# Maturing a Nanobody Against an EthD Domain Protein

The target is an EthD domain-containing protein from Bacillales, and the binder is a nanobody: one antibody domain whose three loops, CDR1 to CDR3, do most of the touching. Each variant below carries a few swaps and is compared with the current lead, the best design so far. The structures and binding outcomes here are all computed; nothing has been measured.

Target sequence: MAKLIVIYEKPKDVEGFEKHYFGIHMPLARKFPKLTGASALRVVSAQNTDREPYLVVEAEFGSADDLRAALASAEGQAVTEDVANLIPFLHRPPVILIAE

Starting nanobody sequence: QVQLVESGGGLVQAGGSLKVSCAASGRTSSTYALAWFRQAPGKEREFVSGINWDGSTYYADSVKGRFTISRDNTKNTVSLQMDSLKPEDTAVYYCAAHGIFFLLRFGETEGLYWGQGTQVTVSS

Residues are numbered sequentially along each chain, so the nanobody numbers follow no antibody scheme.

## The site

The target's face is mostly greasy helix, with Leu71, Ala72, Val83, Ala84 and Ile87 exposed. Strand residues Ile96 and Ile98 lie nearby, as does a loop with Pro93 and Pro94. Two charges stand out: Arg68, positive, and Glu81, negative.

In the starting design, CDR1 meets this face through Arg27 and Thr28 at Ala84 and Thr31 at Ile87. Trp53 in CDR2 sits against Pro93. CDR3 does the most, with Ile100, Phe102 and Leu103 in the greasy patch and Tyr113 hydrogen-bonded to Glu81.

## G99H + L103I + F106I

With G99H + L103I + F106I applied, binding to the target is presumably reduced, and the current lead stays. All three positions are in CDR3. In the lead, Leu103 nestles against target residues Arg68, Leu71 and Ala72, while Gly99 and Phe106 make only light contact with Ile96 and Arg68. The variant's own contacts can't be modelled reliably. One possible factor is the loss of Phe106's aromatic ring beside Arg68, but the three swaps are not separated.

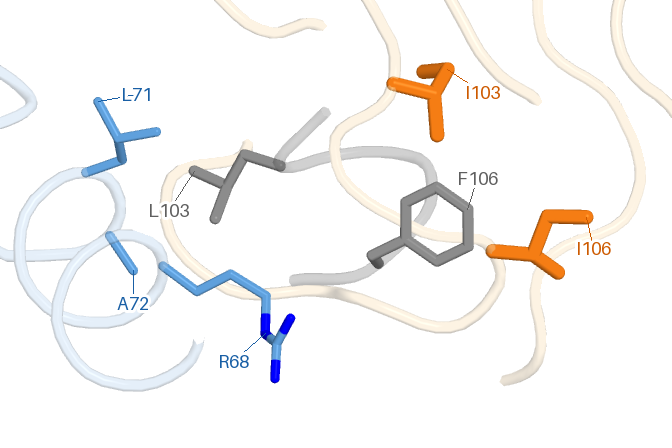
L103I and F106I near target residues Arg68, Leu71 and Ala72 (blue), with old side chains gray and new ones orange, laid onto the earlier design's pose. Throughout, dashed lines are the polar contacts of just the one model drawn; only those that persist from model to model count as bonds in the text.

## R27Y + G99T

After R27Y + G99T, the predicted affinity for the target is lower, so the lead is unchanged. Arg27 in CDR1 rests on the target's Ala84, and Gly99 in CDR3 grazes Ile96. The model is unsure where the new side chains go. Tyrosine could still cover an alanine, so the cost may lie in losing arginine's positive charge, though G99T could also be responsible.

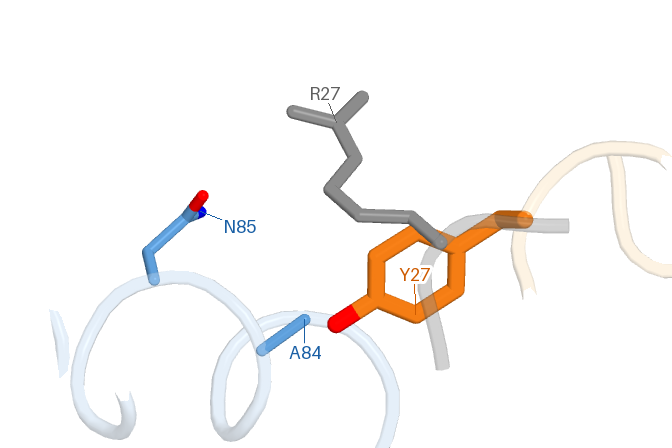
R27Y beside target residues Ala84 and Asn85, laid onto the earlier design's pose.

## R27F + F106S

If the binder takes on R27F + F106S, its engagement with the target will likely be impaired; the lead holds its place. Arg27 again gives up its contact with Ala84 for an uncertain one, and Phe106 gives up its light touch on Arg68. Serine is small and polar, so it probably offers Arg68 much less surface than phenylalanine did. Which swap costs more is unknown.

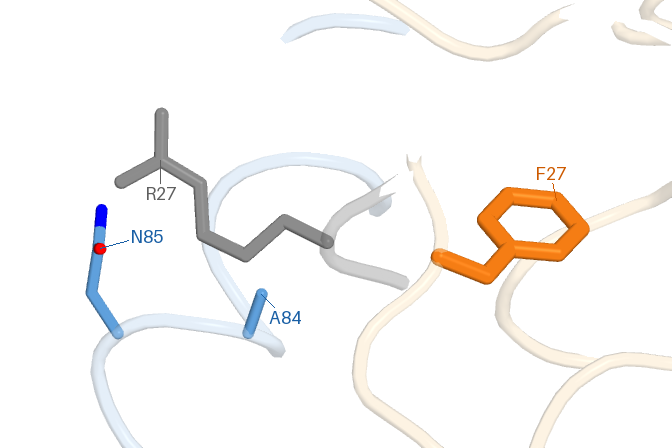
R27F beside target residues Ala84 and Asn85, laid onto the earlier design's pose.

## G99A + G107N

For G99A + G107N, the predicted affinity goes down, and the variant is set aside. Both CDR3 glycines sit at the edge of the interface, Gly99 by Ile96 and Gly107 by Arg68. No trustworthy contacts are available for the replacements. Asparagine is less flexible than glycine, which may disturb the loop at 107, but the pair can't be untangled.

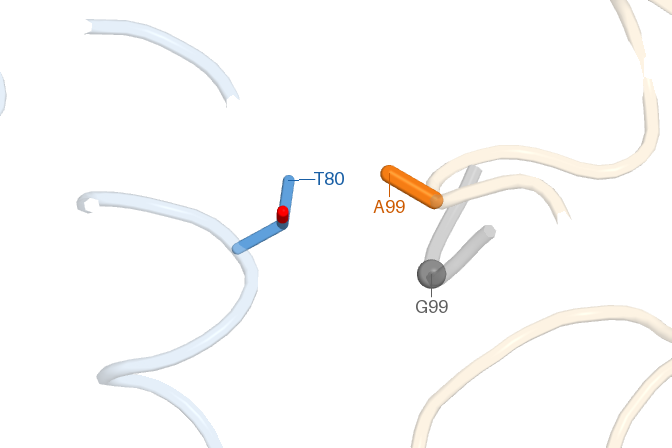
G99A near target residue Thr80.

## F106Y + G111T

If F106Y + G111T goes ahead, the current lead is expected to remain the better binder of the target. Phe106 lightly touches Arg68, and the backbone of Gly111 hydrogen-bonds to the target's Gln77. The variant's contacts are unclear. Threonine's bulk and stiffer backbone may unsettle that hydrogen bond, while F106Y keeps the aromatic ring; still, neither swap is tested alone.

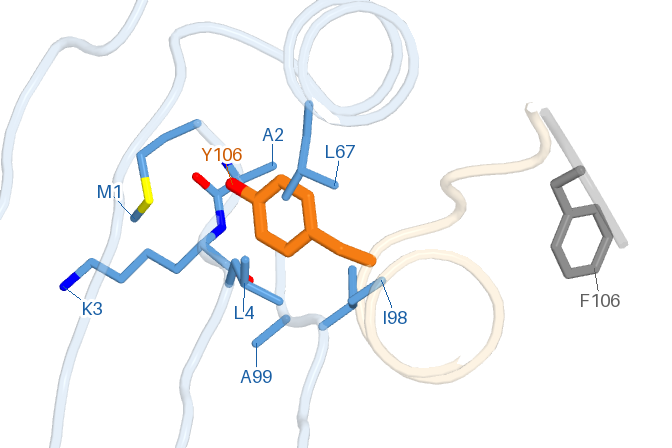
F106Y with target residues Met1, Ala2, Lys3, Leu4, Leu67, Ile98 and Ala99, laid onto the earlier design's pose.

## W53L + F102Y

With W53L + F102Y applied, binding to the target is presumably far stronger, and this variant becomes the current lead. In CDR2, Leu53 loses the hold that Trp53 had on Pro93. In CDR3, Tyr102 stays against Arg68 and Ile98, lets go of Leu67, and gains a hydrogen bond to Arg68. His98 also shifts its contact from Thr80 to Leu71. The likeliest help is tyrosine's hydroxyl, which adds polarity beside a charged arginine without giving up the ring, although the two swaps arrive together.

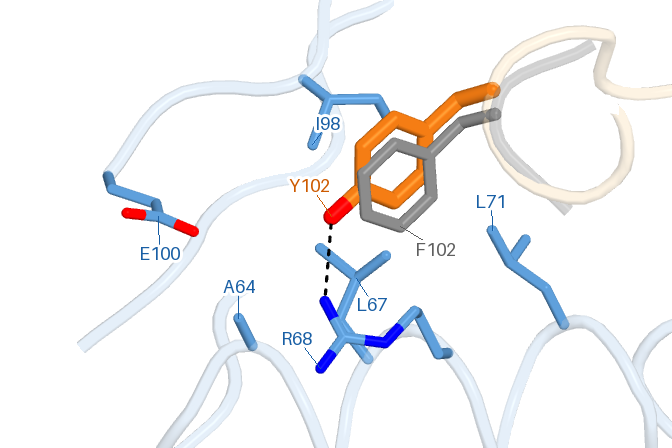
F102Y with target residues Ala64, Leu67, Arg68, Leu71, Ile98 and Glu100.

## T31Y + G99L + F106Y

After T31Y + G99L + F106Y, the predicted affinity for the target is higher, and the variant takes over as the current lead. Tyr31 in CDR1 keeps Ile87 and reaches Pro93 as well. In CDR3, Leu99 settles against Thr80 and Val83, where Gly99 had little to offer, and Tyr106 adds a hydrogen bond to Arg68 while still covering it. His98 loses its hydrogen bond to the backbone of Leu71. Larger side chains probably bury more greasy surface here, but the gain belongs to the set, not to any one swap.

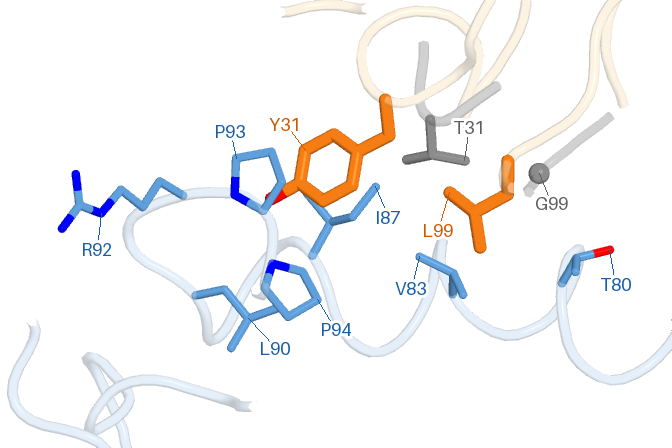
T31Y and G99L with target residues Thr80, Val83, Ile87, Leu90, Arg92, Pro93 and Pro94.

## Y31V + G111P

If the binder takes on Y31V + G111P, its engagement with the target will likely be badly impaired, so the lead is kept. Val31 still reaches Ile87 and Pro93, yet the whole modelled pose shifts and residue 111 loses its light contact with Ala72 and Gln77. A new salt bridge from the binder's Glu108 to Arg68 does not rescue the prediction. Proline's rigidity may be what disturbs CDR3, though Y31V also gives up an aromatic ring.

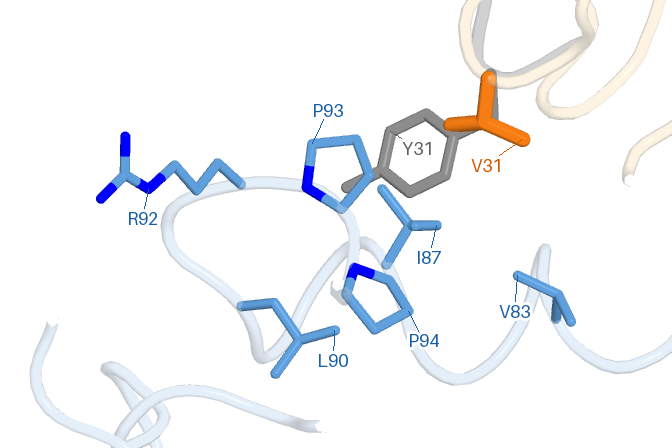
Y31V with target residues Val83, Ile87, Leu90, Arg92, Pro93 and Pro94.

## T28V + Y113M

For T28V + Y113M, the predicted affinity falls sharply, and the lead stands. Thr28 in CDR1 lies against Ala84 and Ile87; Tyr113 in CDR3 hydrogen-bonds to Glu81. The new contacts can't be placed with confidence. Methionine has no hydroxyl to replace tyrosine's hydrogen bond to that acid, a plausible part of the loss, with T28V's share unknown.

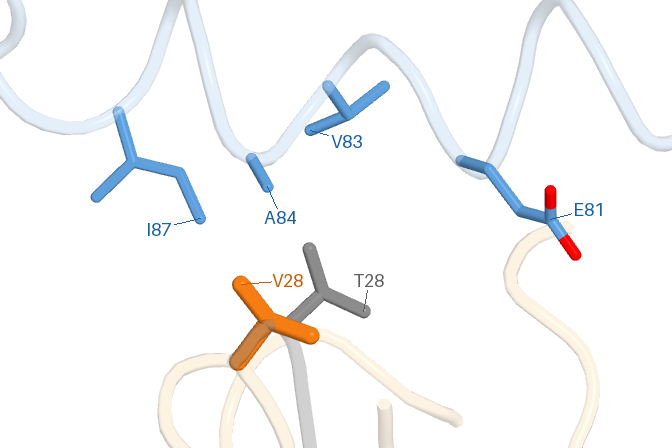
T28V with target residues Glu81, Val83, Ala84 and Ile87, laid onto the earlier design's pose.

## T28L + Y31W + H98M

If T28L + Y31W + H98M goes ahead, the current lead is expected to be by far the better binder of the target. Thr28 and Tyr31 share Ile87, with Ala84 and Pro93 on either side, while His98 only skims Leu71 and Thr80. The model doesn't settle on contacts for the variant. Leucine and tryptophan are both bulkier than what they replace and may crowd this patch, but three swaps at once leave the cause open.

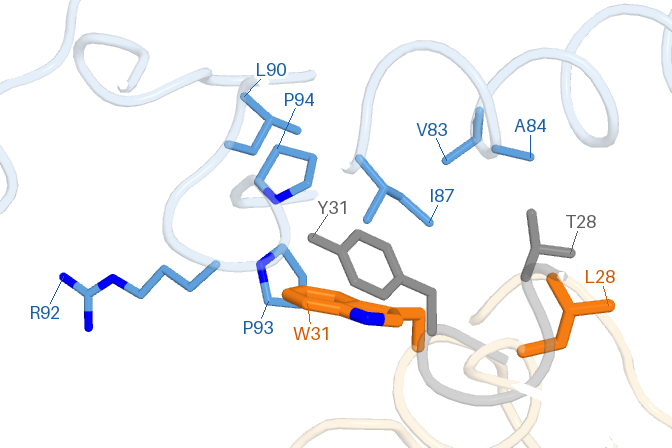
T28L and Y31W with target residues Val83, Ala84, Ile87, Leu90, Arg92, Pro93 and Pro94, laid onto the earlier design's pose.

## S29I + L53W + L112P

With S29I + L53W + L112P applied, binding to the target is presumably much reduced, and the lead is retained. Leu53, which by now rests on Pro93, becomes a tryptophan that does the same. Residues 29 and 112 touch nothing steadily before or after. The losses appear next door: Arg27 drops its hydrogen bond to Asn85, and Thr28 leaves Ala84 and Ile87. An indirect effect on loop shape is possible, but the contacts don't show which swap causes it.

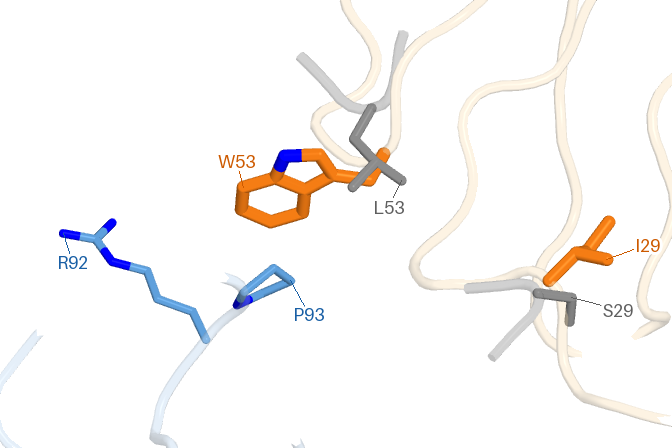
S29I and L53W with target residues Arg92 and Pro93.

## E108M + E110K

After E108M + E110K, the predicted affinity for the target is higher, and this variant becomes the current lead. Both swaps are in CDR3 beside Ala72. Met108 covers that alanine as Glu108 did, and residue 110 stays at its fringe. The contacts hardly change, so they don't explain the gain. Methionine's greasy side chain may simply suit an alanine better than an acid does, and E110K could contribute too.

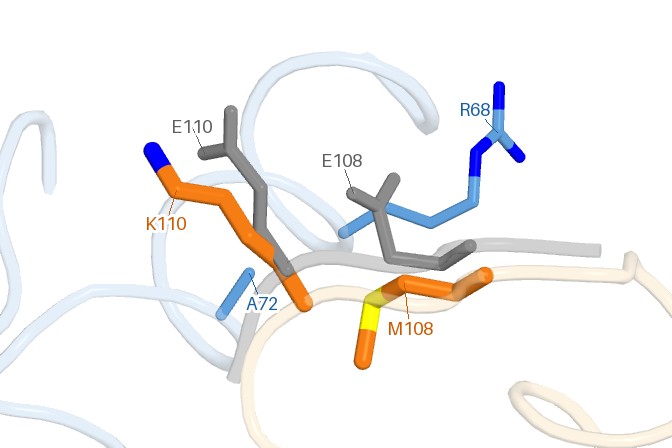
E108M and E110K with target residues Arg68 and Ala72.

## R27I + Y102R

If the binder takes on R27I + Y102R, its engagement with the target will likely be severely impaired, and the lead remains. Arg27 now hydrogen-bonds to Asn85 and to the backbone of Ala84, which isoleucine's side chain cannot do. Tyr102 hydrogen-bonds to Arg68 and lies against Ile98. Arginine there would bring a second positive charge near Arg68. Either change could hurt, and the variant's actual contacts are uncertain.

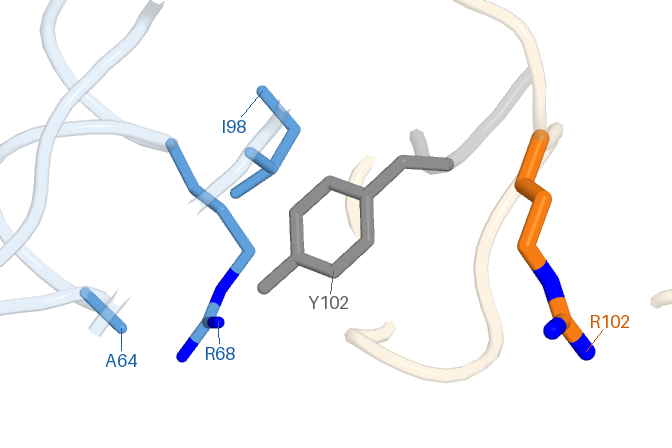
Y102R with target residues Ala64, Arg68 and Ile98, laid onto the earlier design's pose.

## Y31F + Y106R

For Y31F + Y106R, the predicted affinity goes down, and the lead is not replaced. Phe31 keeps Ile87 and Pro93 and adds Leu90, Arg92 and Pro94. Arg106, however, swaps a hydrogen bond to Arg68 for a like charge beside it. Hydrogen bonds from Arg27 to Asn85 and from Tyr113 to Glu81 also vanish. Charge repulsion at 106 probably outweighs the wider contact at 31.

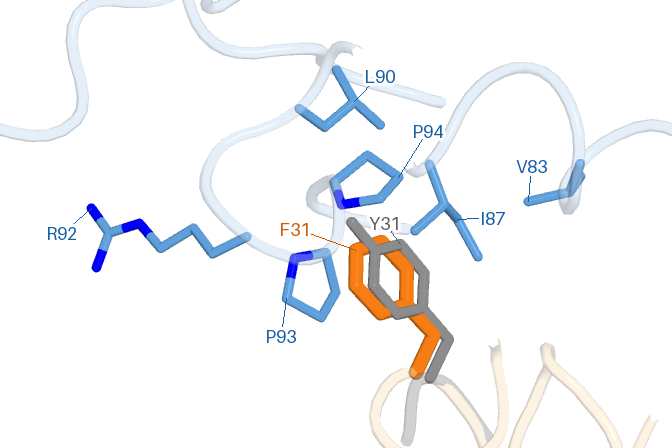
Y31F with target residues Val83, Ile87, Leu90, Arg92, Pro93 and Pro94.

## Y31H + Y106G

If Y31H + Y106G goes ahead, the current lead is expected to stay the better binder of the target. His31 holds on to Ile87 and Pro93, and Leu99 picks up Ile96. Gly106 has no side chain to meet Arg68, so both the hydrogen bond and the covering ring disappear. That is the likelier source of the loss, though Y31H is not cleared.

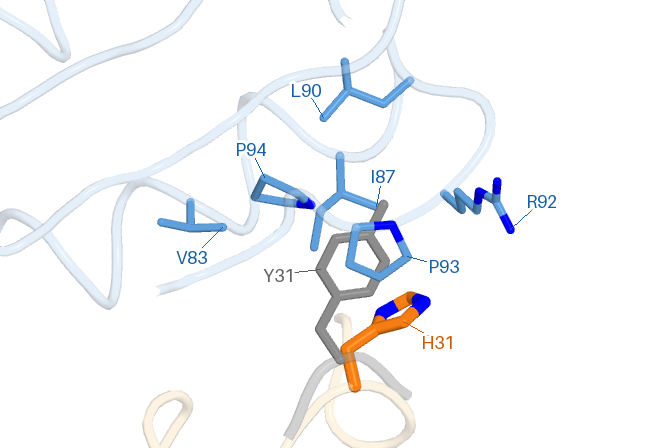
Y31H with target residues Val83, Ile87, Leu90, Arg92, Pro93 and Pro94.

## Y102N + K110E

With Y102N + K110E applied, binding to the target is presumably much weaker, and the lead stays. Tyr102 gives up its place on Arg68 and Ile98 for an asparagine the model can't position reliably. Asparagine is polar but has no ring, so it likely covers Ile98 poorly. K110E restores the acid at the edge of Ala72 and may add to the loss.

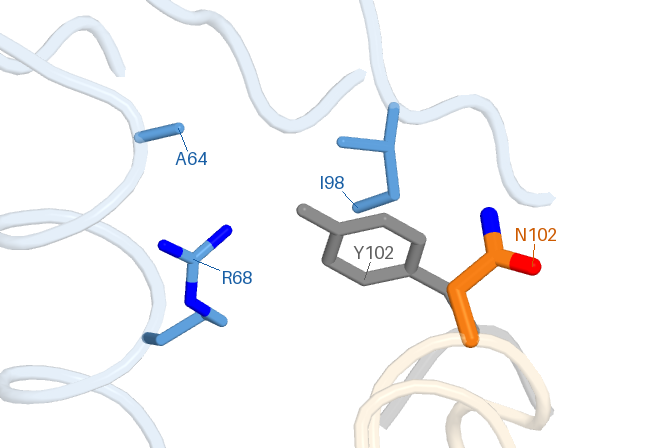
Y102N with target residues Ala64, Arg68 and Ile98, laid onto the earlier design's pose.

## The best design

The best design overall is the E108M + E110K variant. It differs from the start by T31Y, W53L, G99L, F102Y, F106Y, E108M and E110K, and its predicted binding is far better than the starting design's.

Final nanobody sequence: QVQLVESGGGLVQAGGSLKVSCAASGRTSSYYALAWFRQAPGKEREFVSGINLDGSTYYADSVKGRFTISRDNTKNTVSLQMDSLKPEDTAVYYCAAHLIFYLLRYGMTKGLYWGQGTQVTVSS

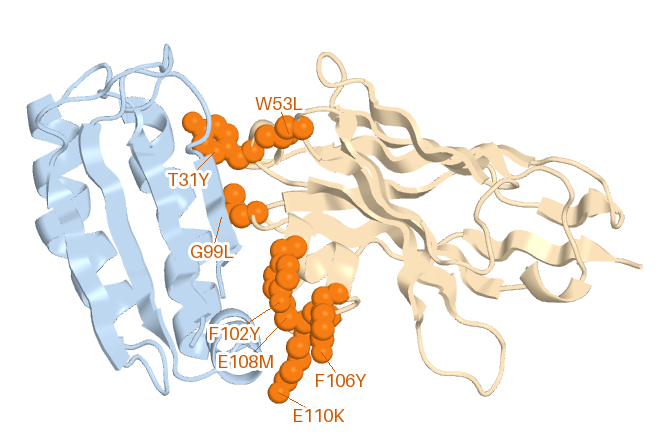
The whole final complex, target pale blue and binder pale orange, with the side chains that differ from the start as orange spheres.

## What this target wants from a binder

The predictions favor aromatic side chains with a hydroxyl around Arg68. Tyrosine at 102 and 106 both covers this residue and hydrogen-bonds to it. Arginine at either position appears only in weaker variants, as do asparagine at 102 and isoleucine, serine or glycine at 106. F106Y itself falls short beside G111T and succeeds beside T31Y and G99L, so its partners matter.

In CDR1, the predictions favor keeping Arg27, for Ala84 and Asn85, and Thr28, for Ala84 and Ile87; every replacement tried belongs to a losing set. Tyrosine is the best choice seen at 31, by Ile87 and Pro93. Valine, phenylalanine and histidine keep those contacts yet lose in company with other swaps, so contact there is not enough to judge by.

The greasy patch favors leucine at 99 and 103 and methionine at 108, while Tyr113 is worth keeping for Glu81. Leucine at 53 is acceptable by Pro93, but its advantage over tryptophan is never isolated. It seems wise to avoid a second positive charge near Arg68, and to be wary of replacing Gly107 or Gly111 or adding proline to CDR3. Since every variant combines swaps, these are leanings to test one at a time, not rules.